Stepwise mutation of an antibody Fv modelled against a cold-shock protein

The binder covered a surface of β-strands, adjoining loops and a short helical turn on a cold-shock protein from Pandoraea sputorum. This surface included exposed aromatic side chains, a small alanine- and proline-rich patch, and a hairpin with proline, arginine, glycine and histidine around its tip. All complexes were models, and every binding outcome was predicted from them rather than measured.

Target sequence, possibly one domain of the protein: MPRGTVKSFDKVKGFGYITPEGGDSAAQGIYVNASAIAPPSPEPRELTEGQTVFYQIVKDPRGHVQAAYVRVVESV

Starting Fv: VH: EVQLVESGGGLVQPGRSLRLSCTTSGFTFSDDSMSWFRQAPGKGLEWVGFISTKEYGGTAEYAAFVKGRFTISRDDSRSIAYLQMTSLKPEDTAVYYCSRYDPPQPEKEYWGQGTLVTVSS VL: DILMTQTPLSLSVTPGQPASISCKSSQSLLREFLPTKLYWYLQKPGQSPQLLIYEVSKRASGVPERFSGSGSGTDFTLKIRRVEAEDVGVYYCMQALEAPITFGQGTKVEIK

The two are predicted to dock like this:
């Protein structure tokens, strides 16, 4: 199960990016929409820069890759 | 300013070939997948296909009516997407549009103004 | 293939009155933990299509608040609260859940 770090998340627009584990933090990262955040999650669904997450990769029919089934991992 | 400009349309005889170009500017072309759509005169919109970025294989997918007659390609150094059409039929007569979809800004989508292809004797 | 069916195919609306357009998909567009890939476009006379609504109900950049989208599963609706002269054109719904990407037939909106 892929793991990554939230690079950014725009809480108003409801999307952001995940840097894959071992990935280049200067790269754009993997698109994540708020609707991809798996419950249980209080409303609103959102992420915060620096959070560690597990996710799945889904390719849309326009050929773009995005994160799905995103779960925040609690850290120490 | 983001711009997409289709060119290369015109009148061609059935059975002939034509290459359309989508010249782009104002964004990092190599980061985006590009789609082609068409619209026959007085008719609705129809998807032709798309091409992914090199990062995701540089692969193309096509609508069934293409049946190996059309090829989508891209030149990232020149920021141009292409639609190569062969074995053209009268039913391919349409305005052809290129389009980009930007997942980081899902509220924005850009279409060119279109180029008309007329396939007639 | 997912067939998209729009009704009505044409509307004639008095300025300032509401308009409503229905779009039905032949299969559910709902997918767990994914946004529903249902979009609305307006093609004004002589222009290329422009995005109005993405992901069922979200307005694209610069789209007036009088436009709203709703629905789920197979049934979707675009509403214009008060139609203005600039809203004339053909409206299309589109699904981008599965290839091939498919559009509804279009709904022509005119001012009477």
């Amino acid at each position: 199960m892929p793991r990554g770090t939230v690079k950014s998340f725009d809480k108003v627009k409801g999307f952001g990016y995940i840097t894959p584990e071992g990935g280049d933090s200067a790269a754009q990262g993997i698109y994540v929409n708020a609707s991809a955040i798996a419950p249980p999650s209080p409303e609103p669904r959102e992420l915060t820069e620096g959070q560690t997450v597990f996710y799945q990769i889904v390719k849309d029919p326009r050929g773009h890759v995005q994160a799905a089934y995103v779960r925040v991992v609690e850290s120490v | 300013e983001v711009q997409l400009v289709e060119s290369g349309g015109g009148l061609v005889q059935p059975g002939r070939s034509l290459r359309l170009s989508c010249t782009t500017s104002g964004f990092t072309f190599s980061d985006d997948s590009m789609s082609w759509f068409r619209q026959a005169p007085g008719k609705g919109l129809e998807w032709v296909g798309f091409i992914s970025t090199k990062e995701y294989g540089g692969t193309a997918e096509y609508a069934a009516f293409v049946k190996g007659r059309f090829t989508i390609s891209r030149d990232d150094s020149r920021s141009i997407a292409y639609l190569q059409m062969t074995s053209l039929k009268p039913e391919d007569t349409a305005v052809y549009y290129c389009s980009r979809y930007d997942p980081p800004q899902p509220e924005k989508e850009y279409w060119g103004q279109g180029t008309l292809v007329t396939v007639s004797s | 293939d997912i067939l998209m069916t729009q009704t009505p195919l044409s509307l004639s609306v008095t300025p300032g009155q509401p308009a409503s357009i229905s779009c039905k998909s032949s299969q559910s567009l709902l997918r767990e933990f994914l946004p529903t890939k249902l979009y609305w476009y307006l093609q004004k006379p002589g222009q290329s299509p422009q995005l109005l609504i993405y992901e069922v109900s979200k307005r694209a950049s610069g789209v007036p608040e009088r436009f709203s989208g709703s629905g789920s599963g197979t049934d979707f609706t675009l509403k214009i609260r008060r139609v203005e002269a600039e809203d004339v054109g053909v409206y299309y719904c589109m699904q981008a859940l599965e290839a091939p990407i498919t559009f509804g037939q279009g709904t022509k909106v005119e001012i009477k």

Numbering is sequential along each chain. The prefixes H: and L: mark the binder's heavy and light chains, and unprefixed residues belong to the target. Each step was made on, and compared with, the parent sequence, meaning the best design up to that point.

Step 1 introduced L:Y39→L in CDR-L1, which performed about as well as the parent sequence in silico and was not retained. Tyrosine and leucine both only grazed R62, suggesting that the aromatic ring contributed little here.

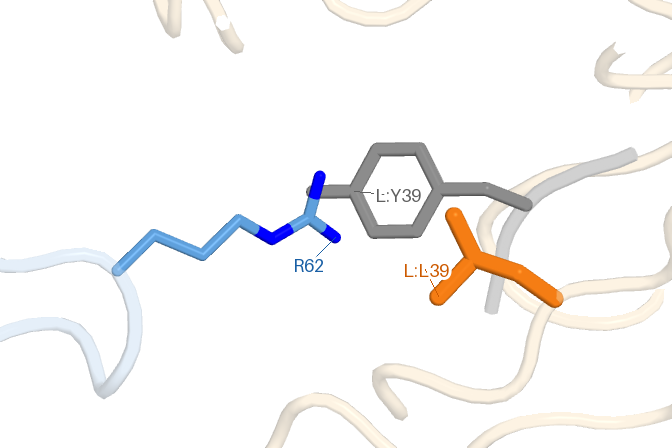
L:Y39→L beside R62, with the old side chain in gray, the new one in orange and target residues in blue. Only one of the repeated predictions is pictured each time, with dashes for its possible hydrogen bonds; the text counts only contacts that most of the models share.

In step 2, H:P103→L in CDR-H3 was superior by the score and was carried forward. Like the proline, the leucine rested against Y31 and H64. H:S52 gained contact with G63, while H:S33, H:P104 and H:P106 lost their packing against H64, Y17 and F15, respectively. A longer nonpolar side chain may have fitted the Y31 and H64 rings better, or removing proline may have freed the loop.

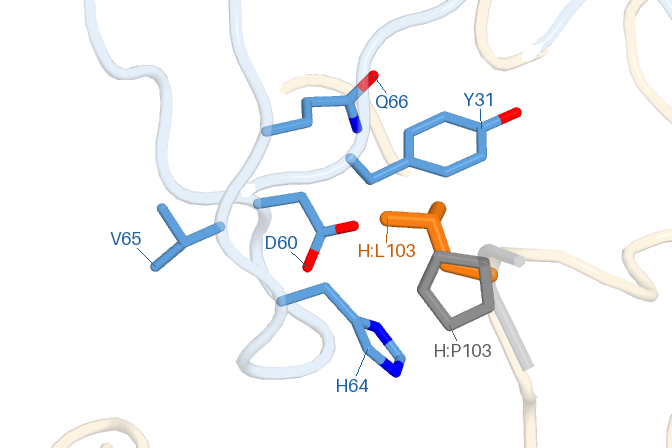
H:P103→L with Y31, H64 and Q66 among the surrounding target residues.

Step 3, L:P35→D in CDR-L1, was expected to enhance affinity and joined the parent sequence. Proline had made only glancing contact with N33 and S35, whereas aspartate formed a hydrogen bond to S35 in the target's helical turn. Supplying an acceptor to this polar spot probably outweighed the loss of a hydrogen bond from H:S33 to the R62 backbone.

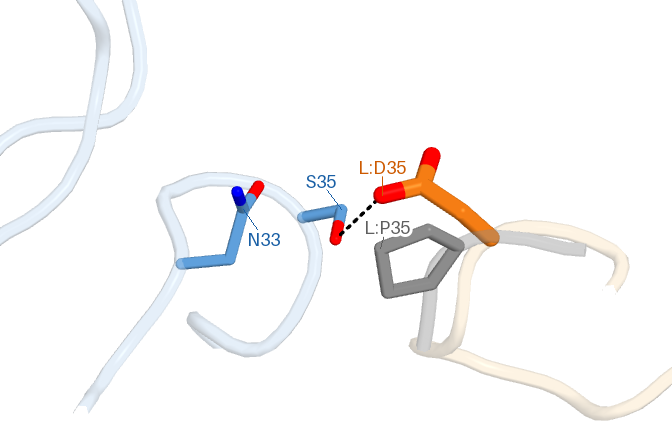
L:P35→D next to target residues N33 and S35.

Step 4 combined L:F33→M/L:A99→D, in CDR-L1 and CDR-L3, and underperformed in silico, so both were dropped. Phenylalanine had covered A36, A38, P39 and Y69, but methionine no longer reached A36. L:D99 remained as marginal to P61 as the alanine had been, and a new hydrogen bond from H:T59 to K59 did not compensate. Either the lost ring or the added charge could have been responsible.

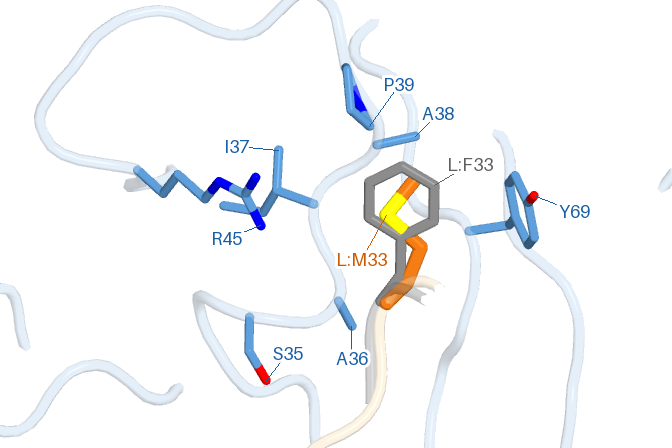
L:F33→M at the target patch around A36, A38, P39 and Y69.

With H:E55→A in CDR-H2, step 5 was about level by the score, and the parent sequence stood. The glutamate had brushed A27 and G29, and alanine made no stable contact, so this peripheral interaction appeared dispensable.

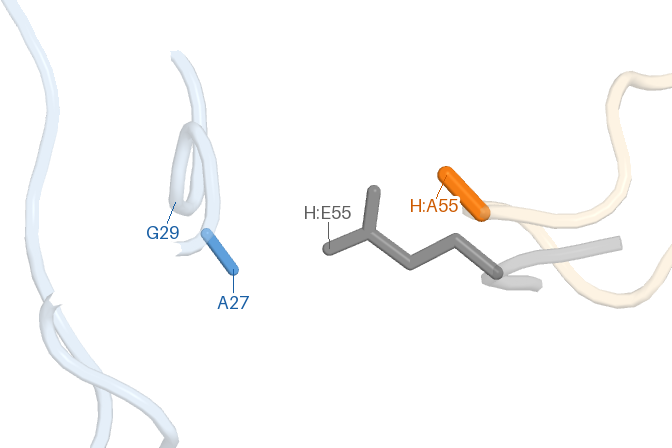
H:E55→A near A27 and G29.

In step 6, H:S33→L in CDR-H1 was inferior by the score and was discarded. Serine had lain against G63 and hydrogen-bonded to its backbone. Leucine contacted both G63 and H64 but lost that bond. Glycine leaves its backbone accessible, which probably suited a small polar partner better than a bulky nonpolar one.

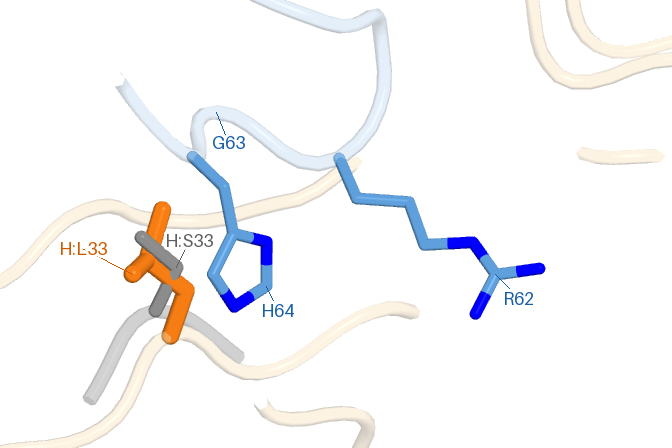
H:S33→L alongside R62, G63 and H64.

Step 7, H:D102→K/H:P104→A in CDR-H3, outperformed the parent sequence in silico, and both mutations were kept. The aspartate had no persistent target contact, and lysine only just reached H64. Alanine preserved the proline's contact with F15 but not with Y31. These contacts did not explain the gain. Altered loop charge or flexibility may have contributed, and neither mutation could be credited alone.

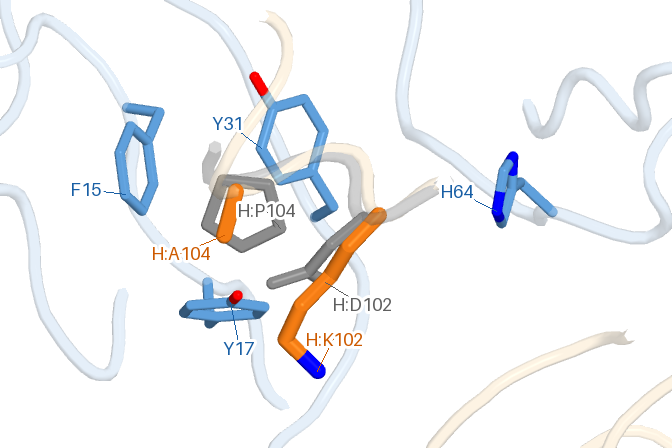
H:D102→K/H:P104→A with F15, Y17, Y31 and H64.

Step 8 paired H:K102→S/L:D35→P, which was expected to reduce affinity and was rejected. Serine, like lysine, lay at the fringe of H64, while the restored proline gave up the hydrogen bond to S35. The result agreed with step 3 on the value of the aspartate, although removing the lysine may also have mattered.

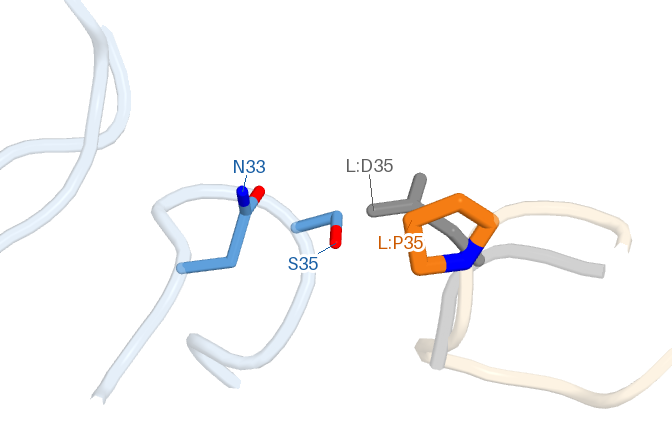
L:D35→P next to target residues N33 and S35.

L:F33→Y, in step 9, left predicted affinity essentially unchanged, and phenylalanine was retained. Tyrosine covered the same residues, A36, A38, P39 and Y69. Either flat ring apparently suited this largely nonpolar patch, with no evident benefit from the hydroxyl.

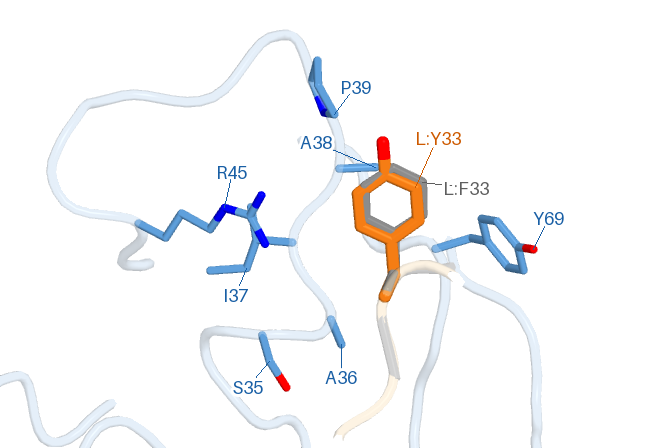
L:F33→Y at the target patch around A36, A38, P39 and Y69.

In step 10, H:F50→L in CDR-H2 underperformed in silico and was not adopted. Phenylalanine had spanned P61, R62 and G63 at the hairpin tip, and leucine lost P61. The framework residue L:Y41 also lost its hydrogen bond to R62, and H:S33 switched its bond from the G63 backbone to H64. New contacts of H:S52 with G63 and L:A96 with R62 did not make up the difference, suggesting that the broad ring helped seat the hairpin.

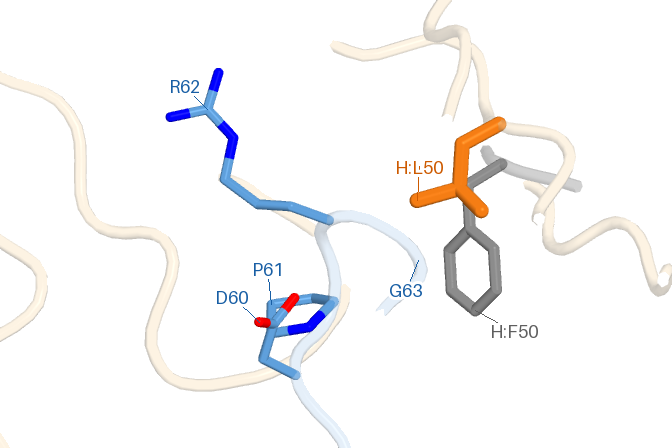
H:F50→L beside D60, P61, R62 and G63.

Step 11, H:F50→I/L:Y39→D, was inferior by the score, leaving the parent sequence unchanged. Isoleucine kept only the R62 contact, while aspartate formed a salt bridge with that arginine. H:S33, H:S52 and L:A96 changed contacts as in step 10. Reduced coverage of the hairpin was again a plausible cause, but its effect could not be separated from that of the new charge.

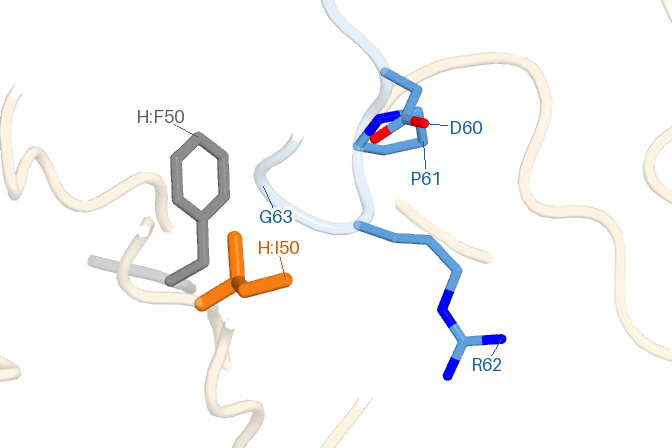
H:F50→I beside D60, P61, R62 and G63.

Step 12 introduced H:S35→R/L:Y39→S, in CDR-H1 and CDR-L1, which underperformed by a wide margin in silico and was discarded. Both original residues had lightly contacted R62. The arginine instead formed a salt bridge with D24, L:S39 had no stable partner, and the Fv adopted a different pose. A long, positive side chain near R62 may have been incompatible with the earlier arrangement, though neither mutation was tested alone.

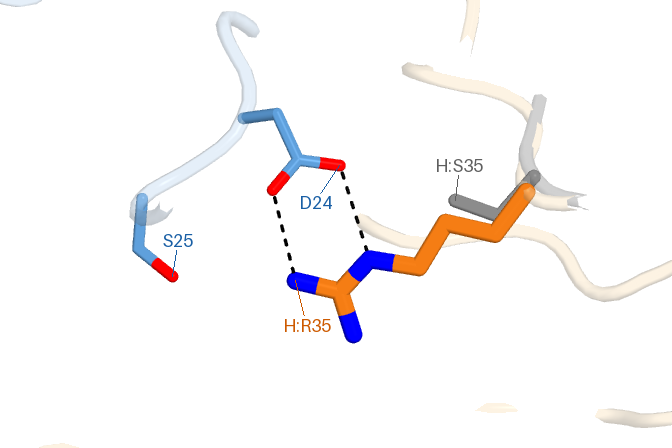
H:S35→R near D24 and S25, with the old binder superimposed on the new pose.

In step 13, H:D32→S in CDR-H1 was comparable to the parent sequence by the score and was not kept. Neither residue engaged the target consistently, which fitted the neutral result.

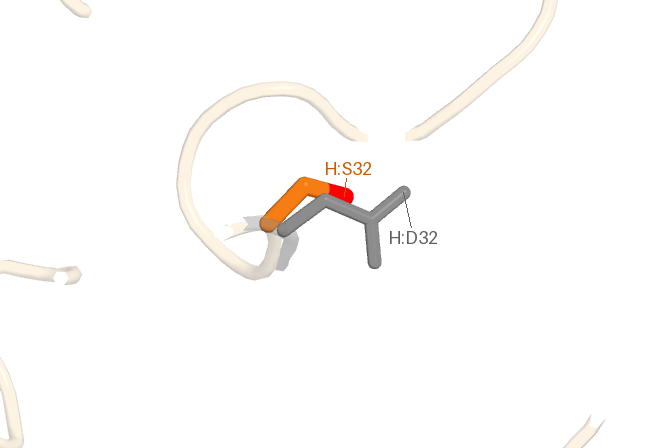
H:D32→S, with no target residue close enough to be drawn.

Step 14, H:L103→S, was expected to reduce affinity greatly, and leucine stayed. In the parent sequence, leucine lay against Y31, H64 and Q66, and its backbone hydrogen-bonded to Y31. Serine kept contact with Y31 but lost the rest, and a new contact between L:L34 and Q66 did not offset this. Together with step 2, this suggested that the site needed a nonpolar side chain large enough to bridge these residues.

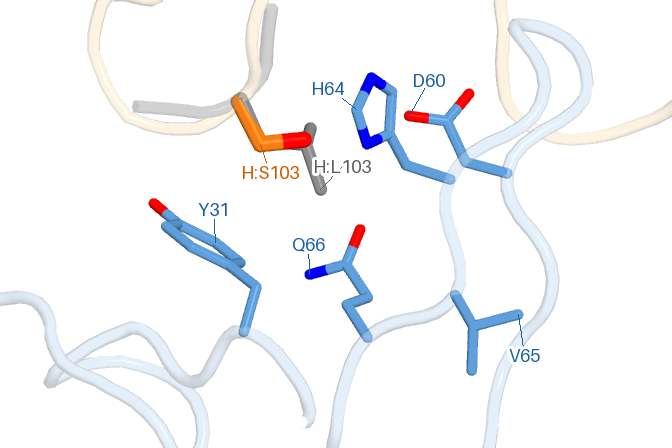
H:L103→S with Y31, H64 and Q66 among the surrounding target residues.

In step 15, H:E109→Y/L:A96→Y, in CDR-H3 and CDR-L3, was far inferior by the score and was rejected. Replacing the glutamate removed its salt bridge to R62, and H:Y109 found no lasting partner. L:Y96 pressed against D60 and P61, where alanine had only skimmed D60, P61 and R62. H:S33 also moved from G63 to H64, and L:D35 lost its bond to S35. The missing charge pair, crowding of the hairpin, or both could have caused the decline.

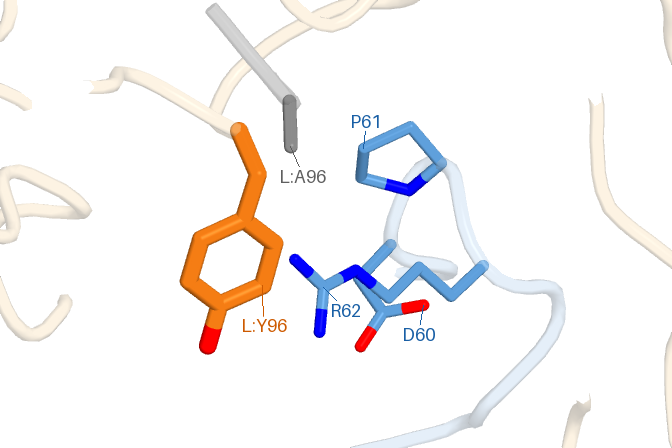
L:A96→Y beside D60, P61 and R62.

L:Y39→E, in step 16, underperformed in silico and was not retained. Glutamate replaced tyrosine's faint contact with R62 by a salt bridge, and H:S52 gained contact with G63, so the contacts alone did not account for the loss. Since leucine had been tolerated here, the charge was the likelier problem. R62 already paired with H:E109, and a second carboxylate may have cost more in desolvation or repulsion than it returned.

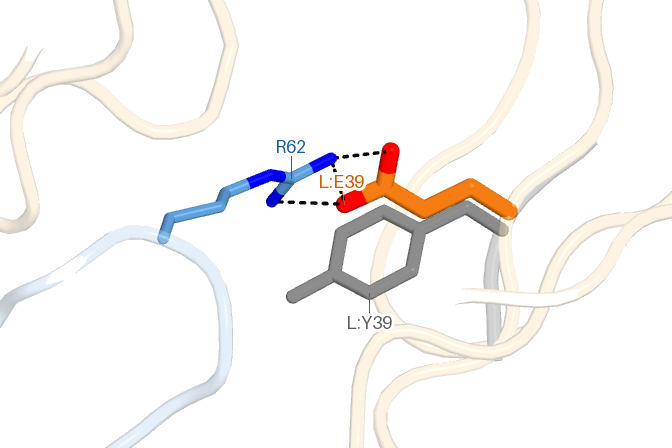
L:Y39→E beside R62.

The best design overall was that of step 7, carrying H:D102→K/H:P103→L/H:P104→A/L:P35→D. It was far superior to the starting Fv by the score, and its interface was predicted with moderate confidence.

Final Fv: VH: EVQLVESGGGLVQPGRSLRLSCTTSGFTFSDDSMSWFRQAPGKGLEWVGFISTKEYGGTAEYAAFVKGRFTISRDDSRSIAYLQMTSLKPEDTAVYYCSRYKLAQPEKEYWGQGTLVTVSS VL: DILMTQTPLSLSVTPGQPASISCKSSQSLLREFLDTKLYWYLQKPGQSPQLLIYEVSKRASGVPERFSGSGSGTDFTLKIRRVEAEDVGVYYCMQALEAPITFGQGTKVEIK

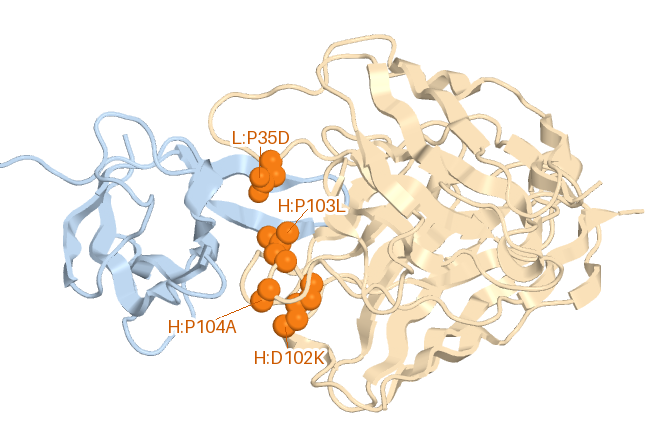
The final complex, with the target in pale blue, the binder in pale orange and side chains that differ from the start as orange spheres.

Overall, the predictions favored a binder that enclosed the hairpin from P61 to H64. This involved an aromatic ring at H:50 across the tip, a small hydrogen-bonding residue at H:33 by the G63 backbone, and probably the H:E109 salt bridge to R62. H:Y56, H:Y101, L:Y41 and L:I101 also contacted this region but were never varied. Alongside the hairpin, the models preferred a sizeable nonpolar residue, leucine, at H:103 against Y31, H64 and Q66, with H:K102 and H:A104 favored as a pair. On the light chain, they favored aspartate at L:35 to bond with target S35 and accepted phenylalanine or tyrosine at L:33 over A36, A38, P39 and Y69. They argued against shrinking H:50 or H:103, placing a bulky nonpolar residue at H:33, or putting an acid at L:39 even though it formed a salt bridge. Large side chains at H:35 and L:96 were also suspect, although that evidence came only from paired mutations.